# Designing an antibody Fv against KhpA

The target was the RNA-binding protein KhpA from the Terrabacteria group.

Target sequence: MGNFEALIQNLIQPLLSFPQELEVLNLGESDGFYTYCAKVSEADLGRVIGKNGHIAQAIRTILYAMASKEGVKVRLNIESK

Starting Fv, with heavy (HC) and light (LC) chains each numbered sequentially: VH: QVQLVQSGAEVKKPGSSVKVSCKASGGSFRSHPISWVRQAPGQGLEWMGWILRLFGTANYAQKFQGRVIITADESSNTAYMELNSLKSEDTAVYYCAKIDPDTDDPNGDSMTYTLDIWGQGTMVTVSS VL: DIVLTQTPLSLPVSLGDQASISCRSSQSLVLSNGNNALHWYLQKPGQSPKLLIYKASNRFSGVPDRFSGSGSGTDFTLKISRVEAEDLGVYFCSQGLDIAPITFGAGTKLELK

This is the structural model for those sequences.
């Protein structure tokens, strides 16, 4: 069972100045992928993306590795509210 | 100029442990995993594990689970691989390498991983 | 685990020959944008491996154009149009989809006859 909402929240929340604004949405399965969206305050978006996208890539690296160990494919979109 | 510089060659007895260091110079790889890969003489490449320092997450190959410990020291920009209960078949060159995500898609849908920077290797010889 | 099978394991050549190395994956390596997560590394004698080709067909910086990669899905090929002495060594394919675990082909040793 692919339930990665808690993992995504645990990776992103510590990075935020406004963690109460974090919203993780499970958008369901499509094309063999489970799609998630993390919405953060506009003030936090740059911090979560990181210079040249490196923080977002690190978040995705952990998420995708954990999903692979359970035999599932996932997507993570990171947006501002 | 970014480089991974490893500790020097070691000669060890069976049953002992070895700890190999891998220091990043010319940059920090805090947000990229550092992987350990070994190569026995005349053999192929064998992945051992990696650590992603930003999240403090280590991942180990099943073959080495319980014998390998991969750590990192934030202040020295250095990753370590410790292999315990050494046997003669652990004689190998041990490499660290940076895992680099590469994507043509800003949302990360098409992300792939390469090992783009390798350390020089550390020969570990296990003999009685 | 994604298993990669390289053929041949040993490839004796004369300088100036064409060389062709095959890598077959147990799973499709196609990414959602149509690119393939198959990479090639060259390990020259006494050196660490170095990235040669990424995403099946893209030469890494500094790699001569006599190296070309092709293939899609599960079947991939590395070709060297005219082998030079500096090309000798062991060629590894690796998949870039999954890093838990990272997996490599067994290697192909390109060596003089």

All structures, and every verdict on whether a change helped, hurt or preserved binding, were computed rather than measured.

## Around the target helix from H54 to K69

The first mutant combined HC Y113G in CDR-H3 with LC I99V in CDR-L3, and it ranked far lower than the starting design, which remained the reference. HC Y113 had rested against target T61 and hydrogen-bonded to it, whereas glycine made no lasting contact. LC position 99 only grazed T61 with either side chain. Losing the tyrosine was the likelier cause, although the two changes were not separated.

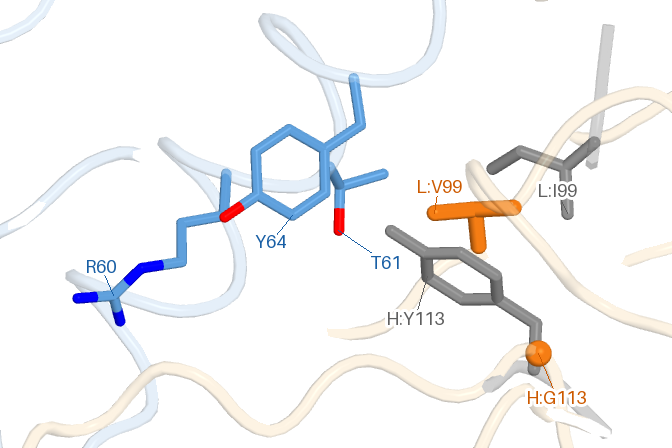
HC Y113G and LC I99V near target R60, T61 and Y64, with old side chains in gray, new ones in orange and target residues in blue. Only one of the repeated predictions is pictured each time, with dashes for its possible hydrogen bonds; the text follows the consensus of the predictions, so the two can differ.

HC L54G in CDR-H2, paired with HC P101R in CDR-H3, ranked lower than the reference. Glycine gave up the leucine's hydrophobic contact with target I55, while arginine lay against target Q57 as proline had. The hydrogen bond from HC Y113 to target T61 also disappeared, so either change could have contributed.

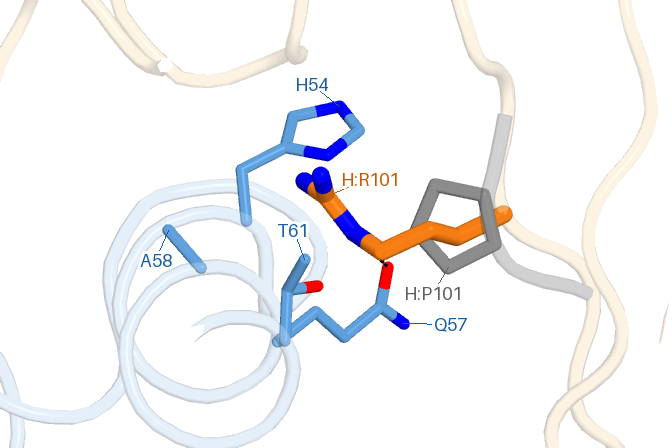
HC P101R beside target H54, Q57, A58 and T61.

The single change HC T57V, in CDR-H2, ranked higher and became the reference. Both side chains touched target I62. Valine has nearly the shape of threonine, with a methyl in place of the hydroxyl, so it probably made a better neighbor for that nonpolar residue. Elsewhere, HC W50 lost contact with I62 and LC A100 picked up target A65.

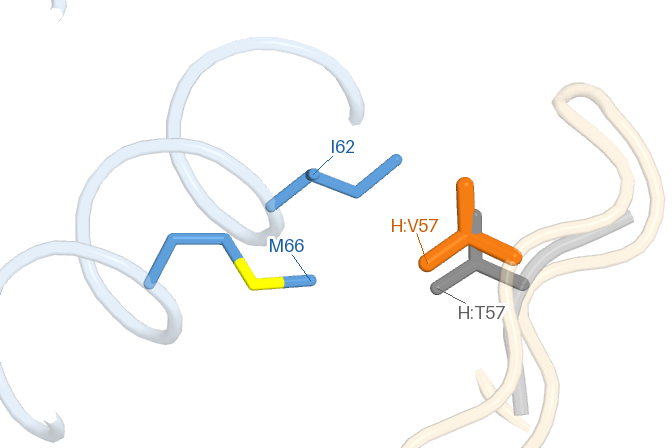
HC T57V beside target I62 and M66.

Next came HC S31Q in CDR-H1, HC N59R in CDR-H2 and LC D98Y in CDR-L3, which together ranked lower. Glutamine kept the serine's contact with target H54 and added I55. However, HC N59 had hydrogen-bonded to target K69, and arginine put a positive charge next to that lysine. Tyrosine still touched target S68 but lacked the aspartate's hydrogen bond. Repulsion and two lost hydrogen bonds plausibly outweighed the added packing.

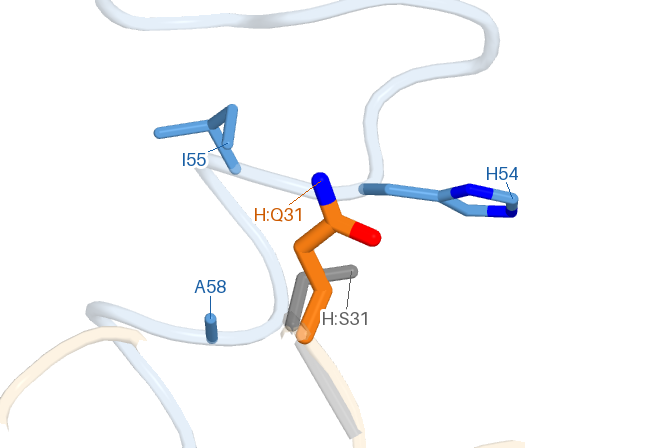
HC S31Q with target H54, I55 and A58.

## CDR-H3 and the surface around target R60 and Y64

With HC D102N, the ranking was essentially unchanged, and the reference kept its aspartate. Neither residue held a contact with the target, which may be why removing the charge mattered so little.

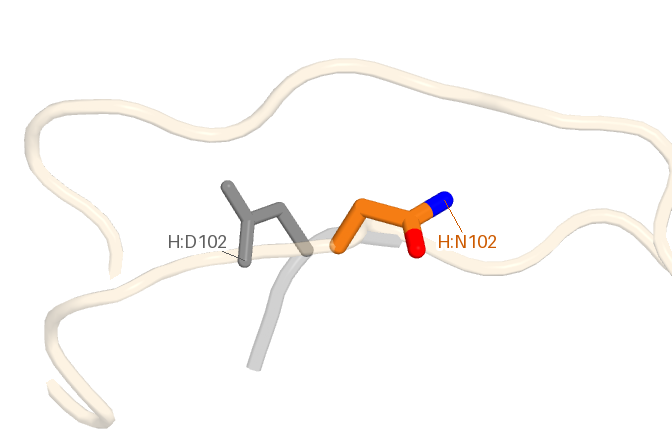
HC D102N, with no target residue near enough to be drawn.

A mutant carrying HC M111I and the CDR-L3 change LC A100V ranked below the reference. Methionine had stretched across target Q57, R60 and Y64, and the shorter, branched isoleucine no longer reached Q57. On the light chain, valine kept the alanine's contact with target K69 but lost A65. Both sites gave up packing, so the blame could not be assigned to one.

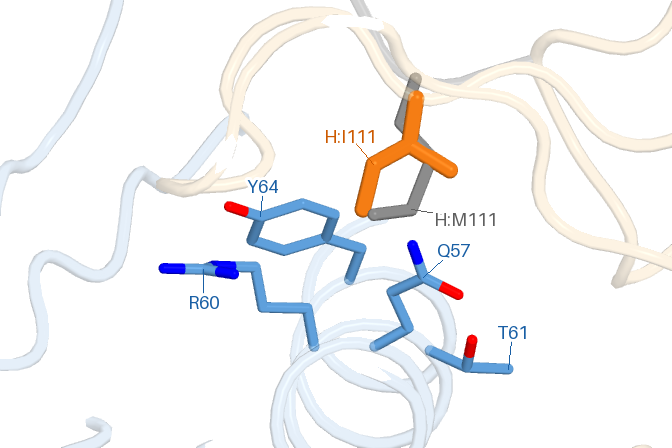
HC M111I among target Q57, R60, T61 and Y64.

HC M111F, tried alone, ranked lower. The ring touched target Q57 and R60 but not Y64, and neighboring CDR-H3 backbone hydrogen bonds rearranged. Farther away, HC H32 and HC L54 came off target H54 and I55, respectively. A flexible, unbranched methionine seemed to follow this surface better than either a rigid ring or a branched chain.

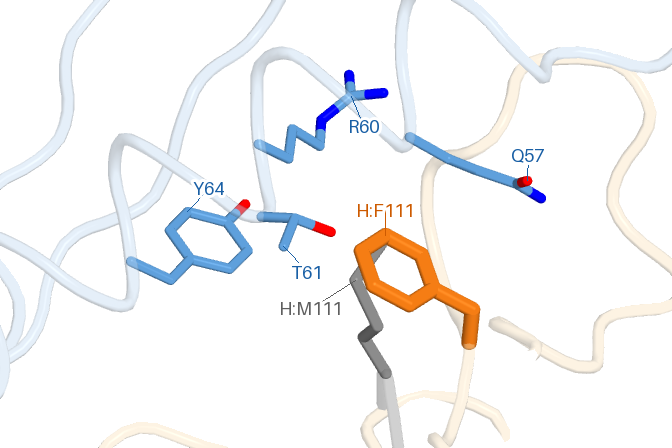
HC M111F among target Q57, R60, T61 and Y64.

## The hydrophobic patch under CDR-H2 and its surroundings

Combining HC F55L in CDR-H2 with HC N107W in CDR-H3 lowered the ranking. Phenylalanine had covered target L11, L15, A58, I59 and I62, and leucine fell short of L15. Tryptophan, replacing an asparagine that hardly met the target, spread over target T35, R75, L76 and N77. Yet the hydrogen bonds from HC N59 to target K69 and from HC Y113 to target T61 were lost. The added surface apparently did not make up for these losses.

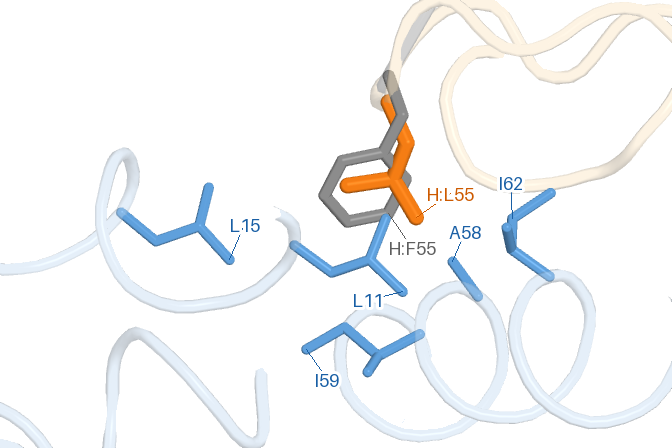
HC F55L against target L11, L15, A58, I59 and I62.

The pair HC S31D and HC L52I ranked higher, and both joined HC T57V in the reference. Their partners stayed the same: target H54 for HC position 31, and target A58, T61 and I62 for HC position 52. Nearby, HC W50 and LC I99 gained contact with T61. Aspartate may have complemented the histidine, or isoleucine may have fitted the helix more snugly, but the contacts did not settle which.

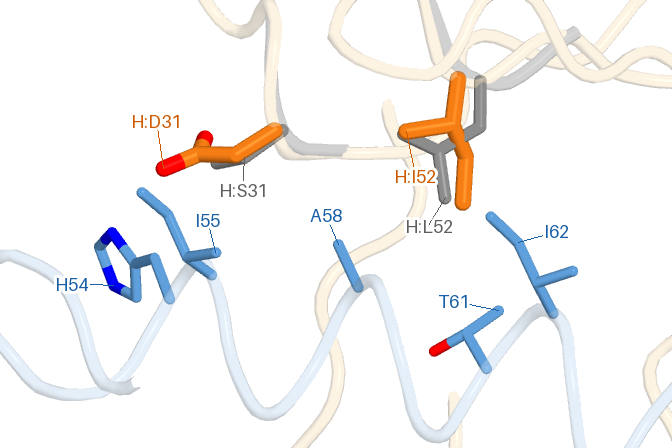
HC L52I and HC S31D along target H54, I55, A58, T61 and I62.

Against this reference, HC F55V with the CDR-H3 change HC D109W ranked far lower. Of the broad patch beneath the phenylalanine, the small valine retained only target I62. Tryptophan touched target R75 and hydrogen-bonded to N77, but it could not replace the aspartate's salt bridge to R75. The mutant thus lost hydrophobic coverage and a charge pair at once, and both probably mattered.

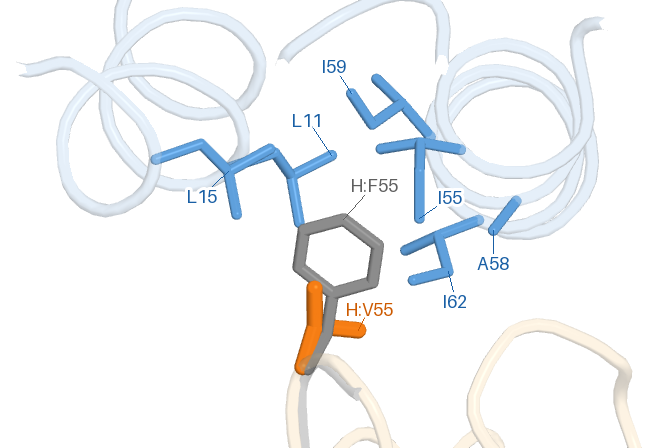
HC F55V with target L11, L15, I55, A58, I59 and I62.

HC D31I, the reversion HC I52L and the CDR-H3 change HC P106E made a mutant that ranked far below the reference. All three positions kept their contacts, including the backbone hydrogen bond from HC position 106 to target R60, so the direct contacts did not explain the drop. The damage may have been indirect: HC H32 left target H54, HC F55 left target L15, and HC Y113 lost its hydrogen bond to target T61.

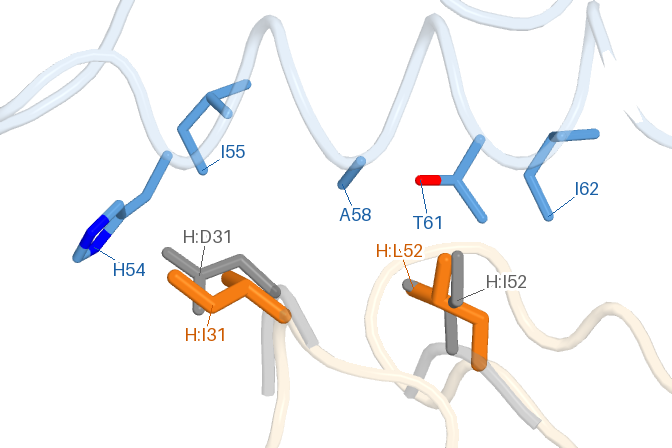
HC I52L and HC D31I along target H54, I55, A58, T61 and I62.

## The light-chain loops and the contact at target Q57

LC N58E, in CDR-L2, ranked about level with the reference and was not carried forward. Neither asparagine nor glutamate engaged the target in a sustained way, so the added charge presumably had little to act on.

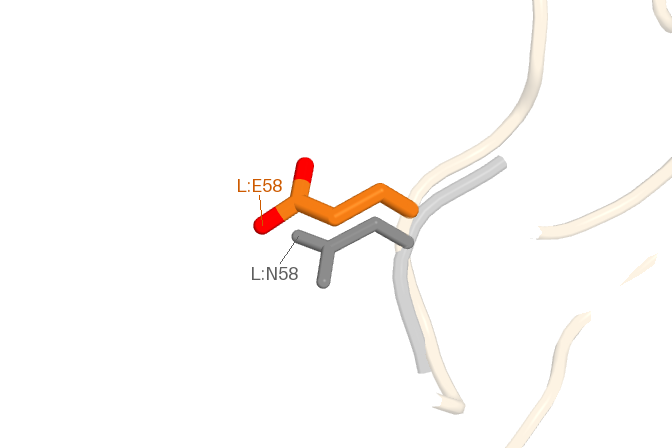
LC N58E, with no target residue close enough to appear.

The ranking fell far lower with HC I52V, HC P101L and LC D98K. Valine, one carbon smaller than isoleucine, held target I62 but lost A58 and T61. Leucine kept the proline's contact with target Q57 and added a backbone hydrogen bond to it. Lysine only brushed target S68, where aspartate had made a hydrogen bond, and the bond from HC Y113 to T61 went too. A looser fit along the helix was a reasonable explanation, though no change was isolated.

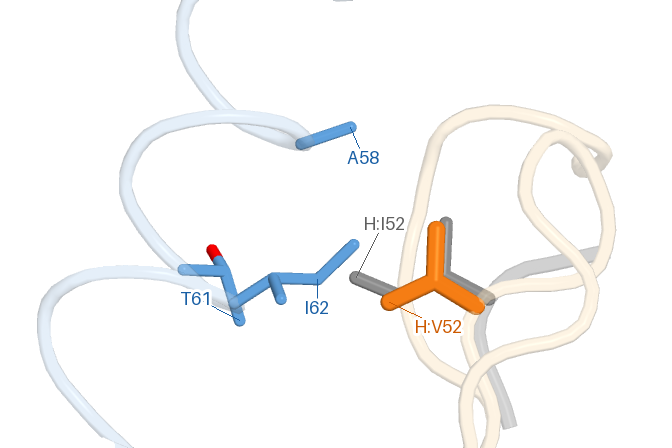
HC I52V facing target A58, T61 and I62.

HC P101M and HC L115F in CDR-H3, together with LC A100V, ranked higher, and all three entered the reference. Methionine extended the proline's contact from target Q57 to A58, while HC position 115 had no stable target contact before or after. Valine kept target A65, lost K69 and made a backbone hydrogen bond to S68, as LC D98 lost its own bond to that serine.

CDR-H3 also gained contacts, with HC T103 meeting target Q57 and the HC G108 backbone bonding to target Y64, which suggested a better-seated loop. LC A100V had earlier been part of a lower-ranking mutant, so its individual effect remained unknown.

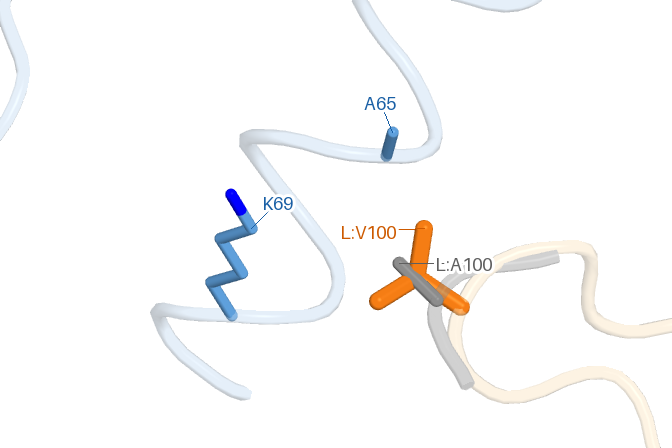
LC A100V beside target A65 and K69.

## The CDR-H3 tip between the target helix and strand

HC N107T plus HC Y113M ranked far lower than the updated reference. At HC position 107, a backbone hydrogen bond moved from target R60 to Y64, and HC G108 lost its bond to Y64. Methionine reproduced neither the tyrosine's packing nor its hydrogen bond at target T61. Taken with the earlier glycine mutant, this suggested that the site favored the ring and hydroxyl of tyrosine.

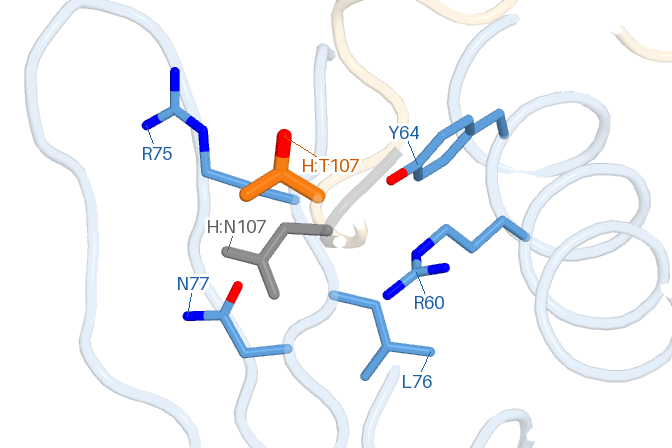
HC N107T near target R60, Y64, R75, L76 and N77.

A mutant with HC D31L, HC N107H and HC M111D ranked far beneath the reference. Leucine settled against target H54, I55 and A58, which aspartate had only skimmed in this reference. Histidine exchanged the backbone bond to target R60 for one to Y64, touched R75 and hydrogen-bonded to N77. At HC position 111, however, aspartate lost nearly all the methionine's packing on target Q57, R60 and Y64. That loss, along with contacts shed by HC H32, HC I52 and HC L54, probably outweighed the gains.

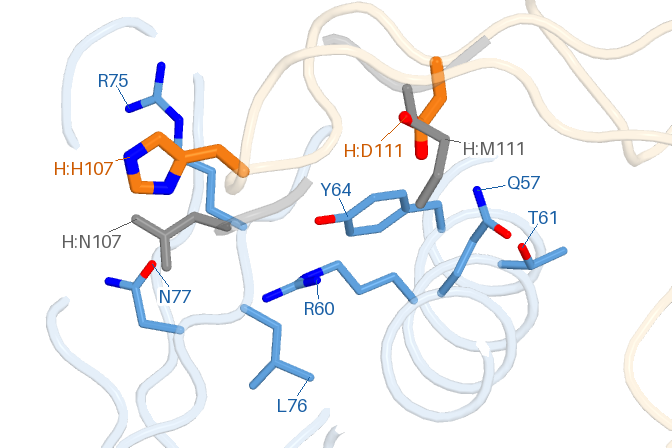
HC N107H and HC M111D with target Q57, R60, T61, Y64, R75, L76 and N77.

## The interface as a whole

The best design carried HC S31D, L52I, T57V, P101M and L115F, plus LC A100V. It ranked far higher than the start, and its interface was predicted with confidence.

Final sequence: VH: QVQLVQSGAEVKKPGSSVKVSCKASGGSFRDHPISWVRQAPGQGLEWMGWIIRLFGVANYAQKFQGRVIITADESSNTAYMELNSLKSEDTAVYYCAKIDMDTDDPNGDSMTYTFDIWGQGTMVTVSS VL: DIVLTQTPLSLPVSLGDQASISCRSSQSLVLSNGNNALHWYLQKPGQSPKLLIYKASNRFSGVPDRFSGSGSGTDFTLKISRVEAEDLGVYFCSQGLDIVPITFGAGTKLELK

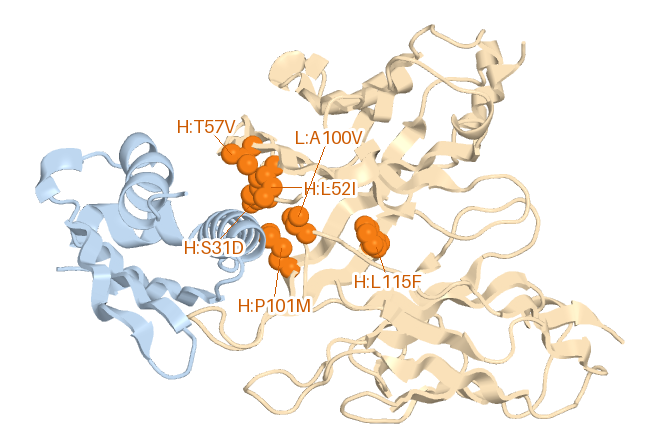
The final complex, with the target in pale blue, the binder in pale orange and side chains that differ from the start as orange spheres.

The predictions favored close hydrophobic coverage of the target helix by CDR-H2. That meant a large aromatic at HC F55, reaching across to target L11 and L15, supported by aliphatic side chains at HC I52, HC L54 and HC V57. Only the valine's benefit was shown by a single change. In CDR-H3, they favored flexible methionine at HC position 111, and possibly at HC position 101.

Among polar contacts, the preferred designs kept HC Y113 bonded to target T61, and every mutant that lost this bond ranked lower. The best design also retained the salt bridge from HC D109 to target R75 and the hydrogen bond from neutral HC N59 to target K69.

Much of the evidence came from combined changes, but it argued against shrinking the CDR-H2 hydrophobic residues, replacing HC M111 or HC Y113, or placing a positive charge beside target K69. Charge changes away from the contact surface did little for predicted binding, and new contacts on the target strand from R75 to N77 never rescued a mutant that had lost packing on the helix.